Biochemist: The target is a Cupin 2 conserved barrel domain protein from Opitutaceae: MSQNTLIAADAAATLDLAEAGAPAPASIVSRALLLTPEARVTLFHFAAGQELTSHTNRRRAVIQILSGNCDFFFNDAWHRLGAGTFLHLPPNHPHAVRAPEPFSMLLTLCSEPAATLSQP

The starting design is an 80-residue minibinder: EVKLSPAARKLLARDPRYELVSNNGTRLKWDGDRLIATFRDKKGKVLSREVVKAAELDENGMLHFEAGGKRHADFFKLVQ

Backbone model:
């Protein structure tokens, strides 16, 4: 396996998210924590000034802000989100994120419903 | 040799004149058989150039790539 996840798909395990990765200057660092057909969990560290422009996910997304503050765009407005915030995005919901200061977040992507994959 | 997923290989065509840029100012360009990531500060000053060891394009069009001992994520587009 060339991908390096912190938790094996077939193991019950814990890890300390504060110690699961480190930021890098002028970059968005990603760390795959869990990769399964049902769920994909990724830890992100944003350096100040970094952004991801407007996009959608085909999968339902849950975002948890772990440290710092970010600006998150959804429902046609920017929202300032701080540590402890839980954000749910339905499939295909437009969003963007930017880092006025360094922040970290956990992104969980859920499997797609079978009906959305087979629409003629 | 850089380990590229099939989708990443299409995005990262091997041509010395080919360059991709993110909205964050990060640039990707081939230097012979090596793919080079250039990281910049907010004023455009080059902070580092790192050899990309691997890259994968996810289903949302985000590129995940290993450079400088870390895995990075960004959206890239072609620069003419």
């Amino acid at each position: 396996m060339s991908q390096n996840t912190l938790i094996a798909a077939d193991a019950a395990a814990t890890l300390d998210l504060a110690e699961a990765g480190a930021p890098a200057p002028a970059s968005i660092v990603s760390r795959a924590l869990l990769l399964t057909p049902e769920a994909r969990v990724t830890l992100f560290h944003f350096a100040a000034g970094q952004e991801l422009t407007s996009h959608t996910n085909r999968r339902r997304a849950v975002i948890q802000i772990l440290s710092g503050n970010c600006d998150f765009f959804f429902n046609d407005a920017w929202h300032r989100l701080g540590a402890g915030t839980f954000l749910h995005l339905p499939p295909n919901h437009p969003h963007a994120v930017r880092a006025p200061e360094p922040f970290s977040m956990l992104l969980t992507l859920c499997s797609e419903p079978a009906a959305t994959l087979s629409q003629p | 040799e850089v380990k590229l997923s099939p989708a990443a290989r299409k995005l990262l065509a091997r041509d010395p004149r080919y360059e991709l840029v993110s909205n964050n100012g990060t640039r990707l360009k081939w230097d012979g058989d090596r793919l080079i990531a250039t990281f910049r500060d907010k004023k455009g000053k080059v902070l580092s150039r790192e050899v990309v060891k691997a890259a994968e394009l996810d289903e949302n069009g985000m590129l995940h790539f290993e450079a400088g001992g870390k895995r990075h994520a960004d959206f890239f587009k072609l620069v003419q």

Where do they meet?

Structural biologist: A binder strand pairs with a target strand, with backbone hydrogen bonds from binder R71 and A73 to target S30 and I28. Binder loops reach the target's Q50 to R59 stretch. All structures and binding effects here are computed estimates, with no experimental test behind them.

Biochemist: Each trial modifies the baseline, the best design so far. Will the binder substitution E56Q let it engage the target more strongly?

Structural biologist: No, less strongly, by prediction. Binder E56, on a strand, only grazes target Q3, and glutamine finds no lasting partner. Losing the negative charge may matter, but so faint a contact explains little.

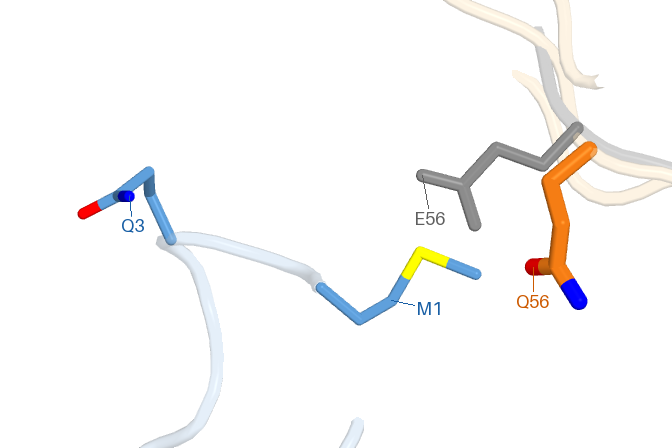
E56Q near target M1 and Q3, with the old side chain gray, the new one orange and target residues blue. Throughout, dashed lines are the polar contacts of just the one model drawn; a bond that most other predictions lack is treated as absent in the text.

Biochemist: Are E56N, H64T and D74V together harmful or helpful?

Structural biologist: Very harmful, the predictions suggest, and the binder cannot be placed reliably. All three are strand positions. In the baseline, H64 hydrogen-bonds to target S30, while E56 brushes target Q3 and D74 skims target E51 and L52. Threonine may be too short to replace histidine, but its effect isn't isolated.

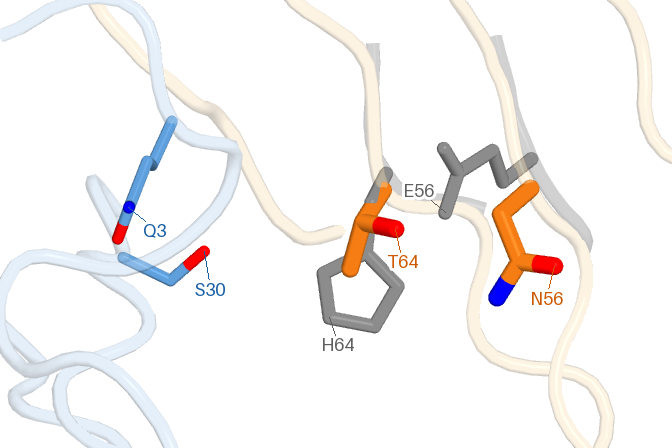
H64T and E56N with target Q3 and S30.

Biochemist: Does a variant with N24R, N60A and A73E retain, exceed or fall short of the baseline's binding?

Structural biologist: It is predicted to fall far short, with no dependable binding arrangement. The binder's loop residues N24 and N60 had hydrogen-bonded to the target's E51 backbone and N57, respectively. Alanine cannot make such a side-chain bond, arginine is much longer than asparagine, and E73 adds charge where the strands pair. Any of these could contribute.

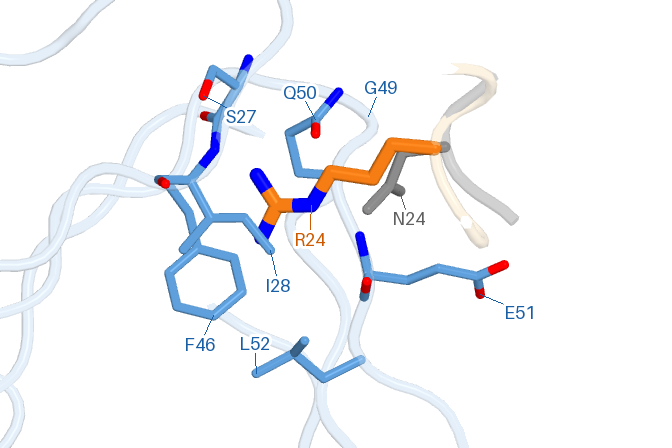
N24R with target Q50, E51 and L52.

Biochemist: How does predicted affinity change with N23F, E56S and E59Q?

Structural biologist: It falls sharply, leaving the new contacts uncertain. Binder N23 had rested against target T53, and E56 was marginal. Binder E59, in a loop, formed salt bridges with target R40 and R59, which neutral glutamine cannot do. That is one plausible cost.

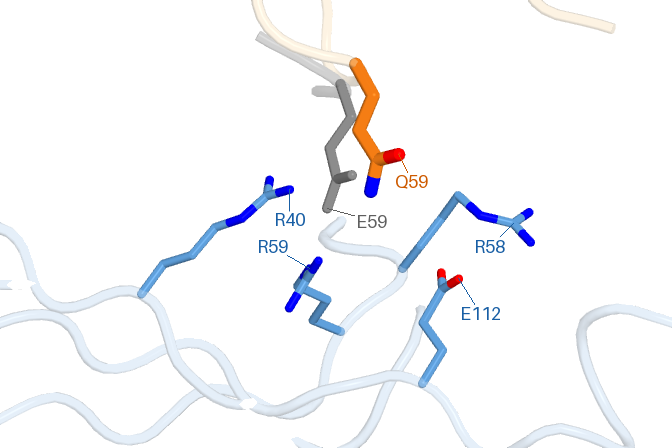
E59Q with target R40, R58 and R59.

Biochemist: Will H64K make the binder hold on more strongly?

Structural biologist: No, about as strongly in the model. Lysine gives up the hydrogen bond to target S30 and lies against target F44, while binder N60 gains a bond to the target's R58 backbone. These changes may offset each other, and the substitution isn't kept.

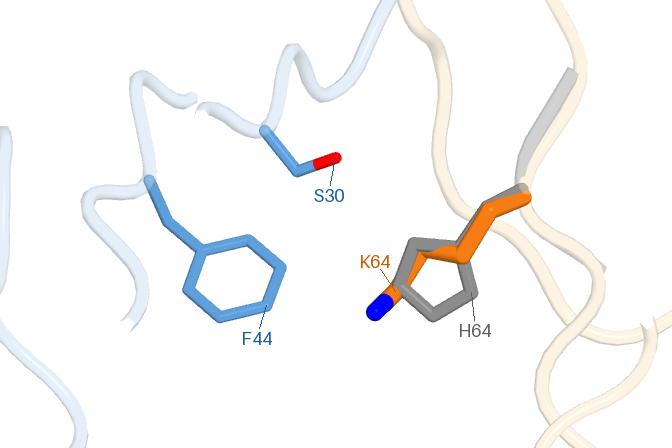
H64K with target S30 and F44.

Biochemist: Is D74Y harmful or helpful?

Structural biologist: Apparently very harmful to predicted binding. Binder D74 only skims target E51 and L52, yet with tyrosine no convincing complex emerges. Its small size or charge may matter, which would also fit the trial containing D74V, but the contacts don't reveal why.

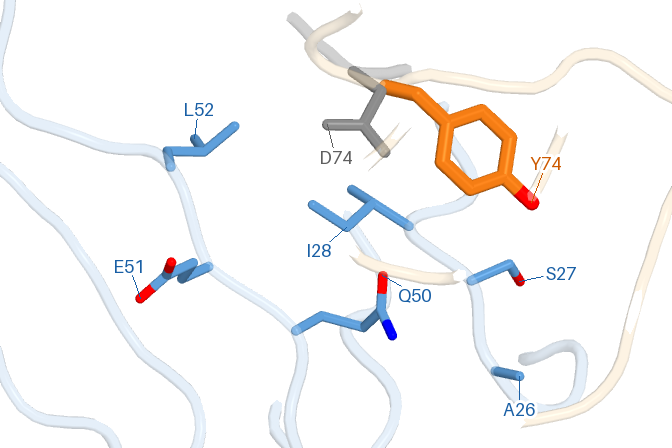
D74Y with target I28, E51 and L52.

Biochemist: With binder substitutions R40L, E59W and M62F, does binding match, exceed or fall short of the baseline?

Structural biologist: It is expected to fall far short, and the binder's placement is unresolved. The binder's own R40 hardly reached target A26, whereas E59 paired with target arginines and strand residue M62 lay against target L52. Rigid rings may be poor replacements for an acid and a flexible methionine, though their effects can't be separated.

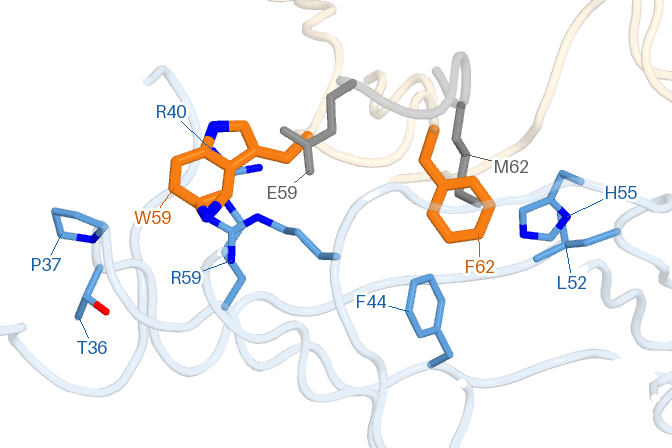
E59W and M62F with target R40, F44, L52 and R59.

Biochemist: What happens to predicted affinity with N24Y, R71Y and F75Y?

Structural biologist: It drops steeply, without a trustworthy complex to inspect. Tyrosine may not reproduce binder N24's bond to the target E51 backbone, and at binder loop position 75 it adds a hydroxyl where phenylalanine met target L52 and H55. Position 71 bonded through its backbone, so that substitution is harder to judge.

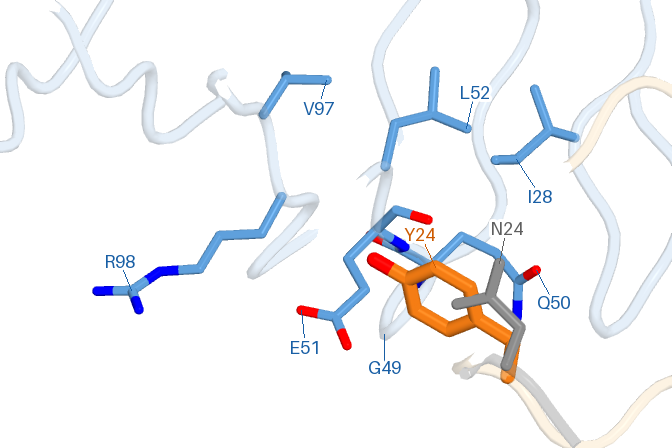
N24Y with target G49, Q50 and E51.

Biochemist: Will A13R, K70Q and R71W let the binder engage more strongly?

Structural biologist: No, far less strongly by prediction, and its position becomes uncertain. Binder A13 sat in a loop with no persistent target contact, K70 leaned on target P23 and A24, and R71 paired with target S30. Two neighboring positive charges disappear from the pairing strand, but this trial alone can't assign a cause.

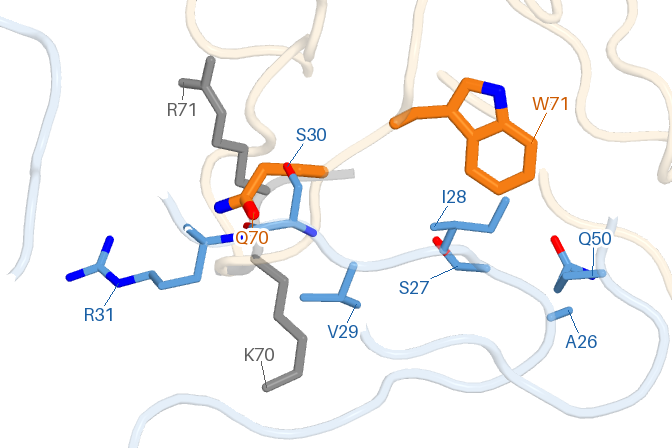
K70Q and R71W with target residues A26 through R31.

Biochemist: Is R71W alone harmful or helpful?

Structural biologist: Helpful, according to the prediction, and it becomes the baseline. Tryptophan keeps the backbone bond to target S30 and adds packing against target Q3. Binder E56 and N60 also gain hydrogen bonds to the backbones of target Q3 and R58. The broad ring may help settle the target's N-terminus. The previous loss therefore seems to involve A13R, K70Q or their interplay with W71.

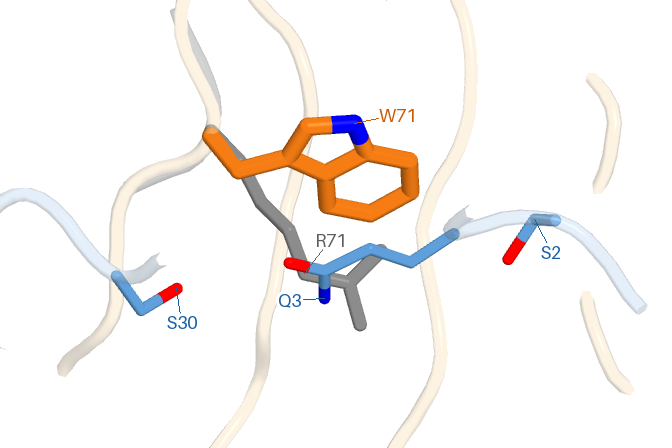
R71W with target S2, Q3 and S30.

Biochemist: Does adding S5F, A55H and E59Q retain, exceed or fall short of that binding?

Structural biologist: It falls short in the model. Binder S5 had brushed target M1, but neither F5 nor H55 holds a target contact. Binder Q59 still touches target R59, without the salt bridge. The binder also loses N60's bond to target R58 and H64's packing on target F44. Charge loss is again a plausible, unisolated cause.

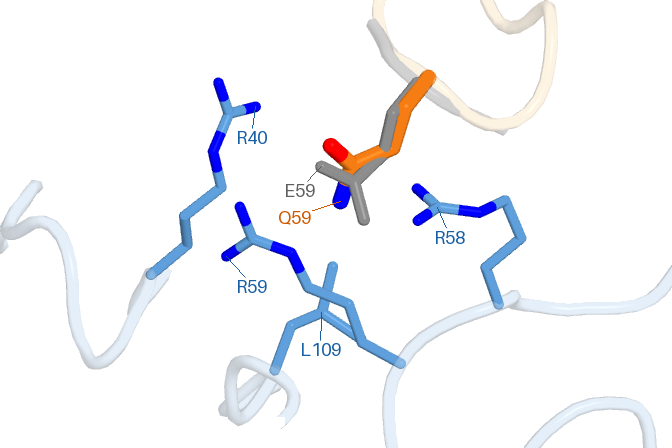
E59Q with target R40, R58, R59 and L109.

Biochemist: Describe the change in predicted affinity from T26I, N60D and H64F.

Structural biologist: It rises, and all three join the baseline. Binder F64 trades the hydrogen bond to target S30 for packing across Q3, S30 and F44. Binder D60 keeps the bonds to target N57 and the R58 backbone, and its charge may suit the nearby arginines. I26, on a binder strand, only grazes target A26 and S27. Elsewhere, binder K70 and A73 gain contact with target V29 and F44, and E59 shifts its packing from target R59 to R58. No single substitution can take the credit.

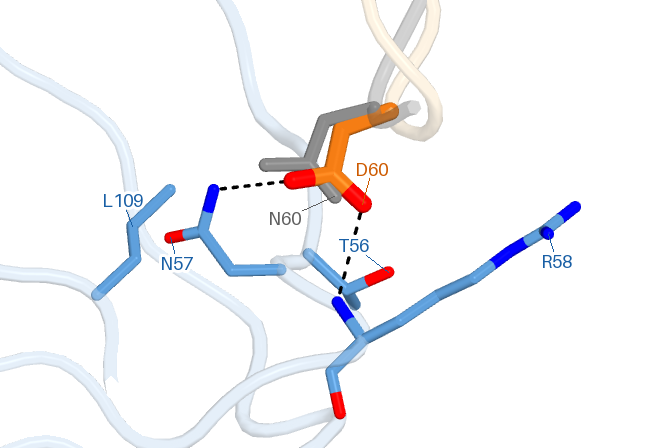
N60D with target T56, N57 and R58.

Biochemist: Will H72F let the binder grip the target more strongly?

Structural biologist: No, about as strongly, as modeled. On the pairing strand, phenylalanine still touches target S27 but cannot hydrogen-bond to it. It reaches target V29 while binder K70 loses that contact, so the exchange may be even. H72 stays.

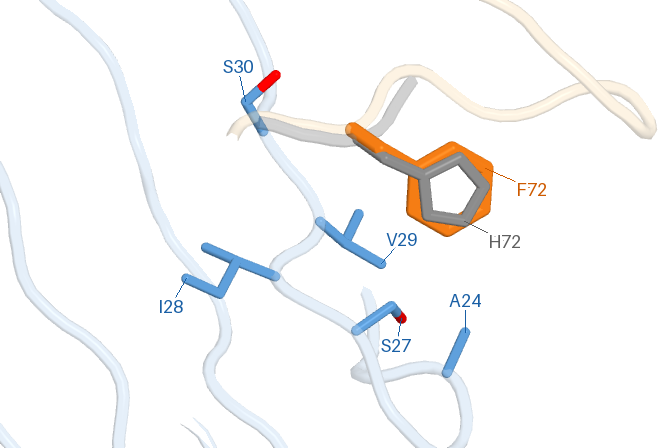
H72F with target S27 and V29.

Biochemist: Do N23D, F39Y and A73I harm or help?

Structural biologist: They appear to harm predicted binding greatly. Locally things look fine: binder D23 adds a hydrogen bond to target T53, Y39 still meets target S27, and I73 keeps its backbone bond while touching target I28 and F44. However, binder M62 loses target F44 and L52, and E56 loses its packing against target Q3. Branched isoleucine might crowd its neighbors, though the other substitutions could also be responsible.

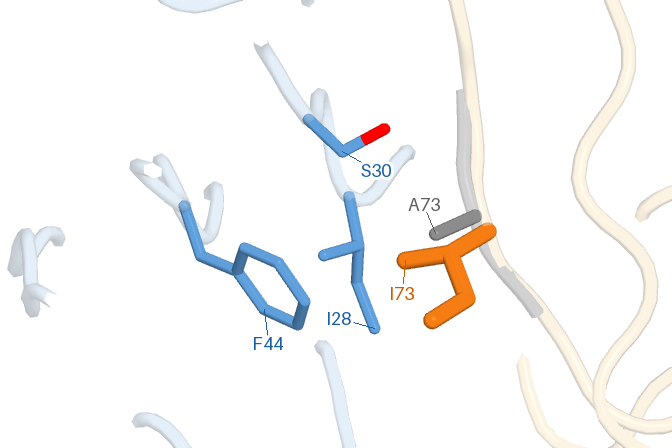
A73I with target I28, S30 and F44.

Biochemist: Does K3E retain, exceed or fall short of the baseline's binding?

Structural biologist: It is predicted to retain it. Binder K3, in a loop, rests against target M1, and glutamate lets that contact go, which suggests it contributes little. The baseline keeps K3.

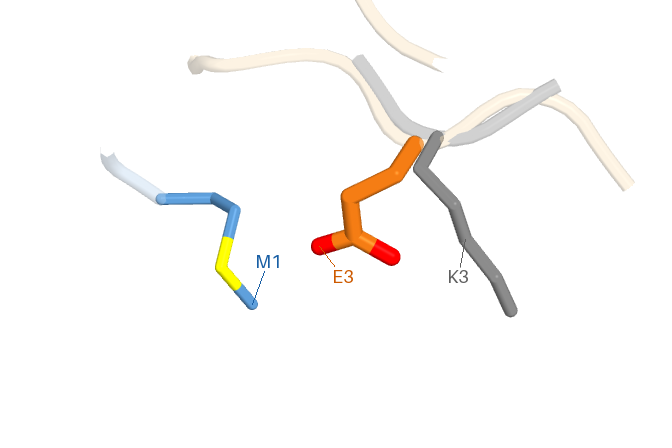
K3E with target M1.

Biochemist: How does predicted affinity respond to E59D, A73S and F75G?

Structural biologist: It falls a long way, and no reliable placement remains. Aspartate keeps the charge but has less reach toward target R59, serine adds polarity beside target F44, and glycine removes the ring that lay against target L52 and H55. Each could plausibly cost something.

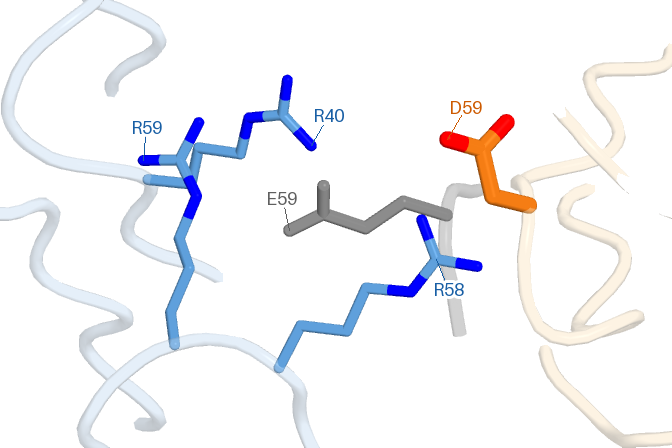
E59D with target R40, R58 and R59.

Biochemist: Will K42Q, K70M and A73R strengthen engagement?

Structural biologist: No, they are expected to weaken it. Binder loop residue 42 goes from packing against target G49 to scarcely touching it, while M70 preserves contact with target A24 and V29. R73 adds a hydrogen bond to target S30, but binder F64 loses S30, M62 loses target F44, and E56 loses its bond to target Q3. Arginine may displace neighbors at a cost that outweighs the gains, including binder E59's salt bridge to target R40.

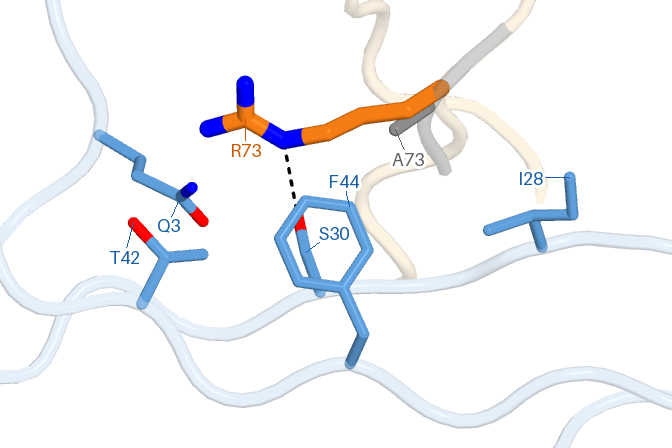
A73R with target I28, S30 and F44.

Biochemist: Are N23H, E56Q and A73M harmful or helpful?

Structural biologist: Neither, the predictions suggest, so they aren't kept. Binder H23 gains a hydrogen bond to target E51, and Q56 leaves target Q3 to lie against M1 and S2. Binder M62 again loses target F44 and L52, but M73 now touches both. One methionine may be standing in for the other.

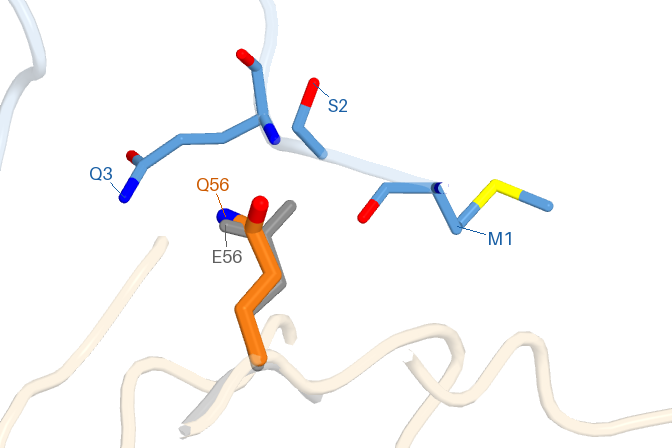
E56Q with target M1, S2 and Q3.

Biochemist: Which design comes out best overall?

Structural biologist: The one carrying T26I, N60D, H64F and R71W, with a confidently modeled interface and far better predicted binding than the start: EVKLSPAARKLLARDPRYELVSNNGIRLKWDGDRLIATFRDKKGKVLSREVVKAAELDEDGMLFFEAGGKWHADFFKLVQ

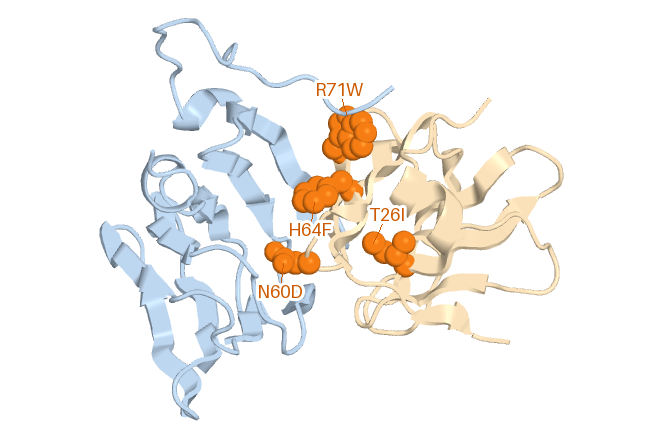
The final complex, with the target pale blue, the binder pale orange and side chains that differ from the start as orange spheres.

Biochemist: So what does this target want from a binder?

Structural biologist: The predictions favor backbone pairing from binder positions 71 and 73 to target S30 and I28, surrounded by fitted packing. Tryptophan at 71, against the target's N-terminus, has the clearest individual support. Binder M62, F64 and F75 supply nonpolar cover around target F44 and L52, although F64's benefit appears only in combination.

In the binder's loops, they favor N24 for bonding to the target E51 backbone, and the acids E59 and D60 facing target N57 to R59. That evidence also comes from grouped substitutions. Binder positions 3 and 72 seem more tolerant.

They argue against tyrosine in place of binder D74, or glutamine alone in place of E56, and every combination that replaces N24, E59 or F75 fares worse. At 73, alanine is the safest predicted choice, with methionine tolerated in one combination. A larger side chain can gain contacts while its neighbors lose theirs, so judge it by the whole interface.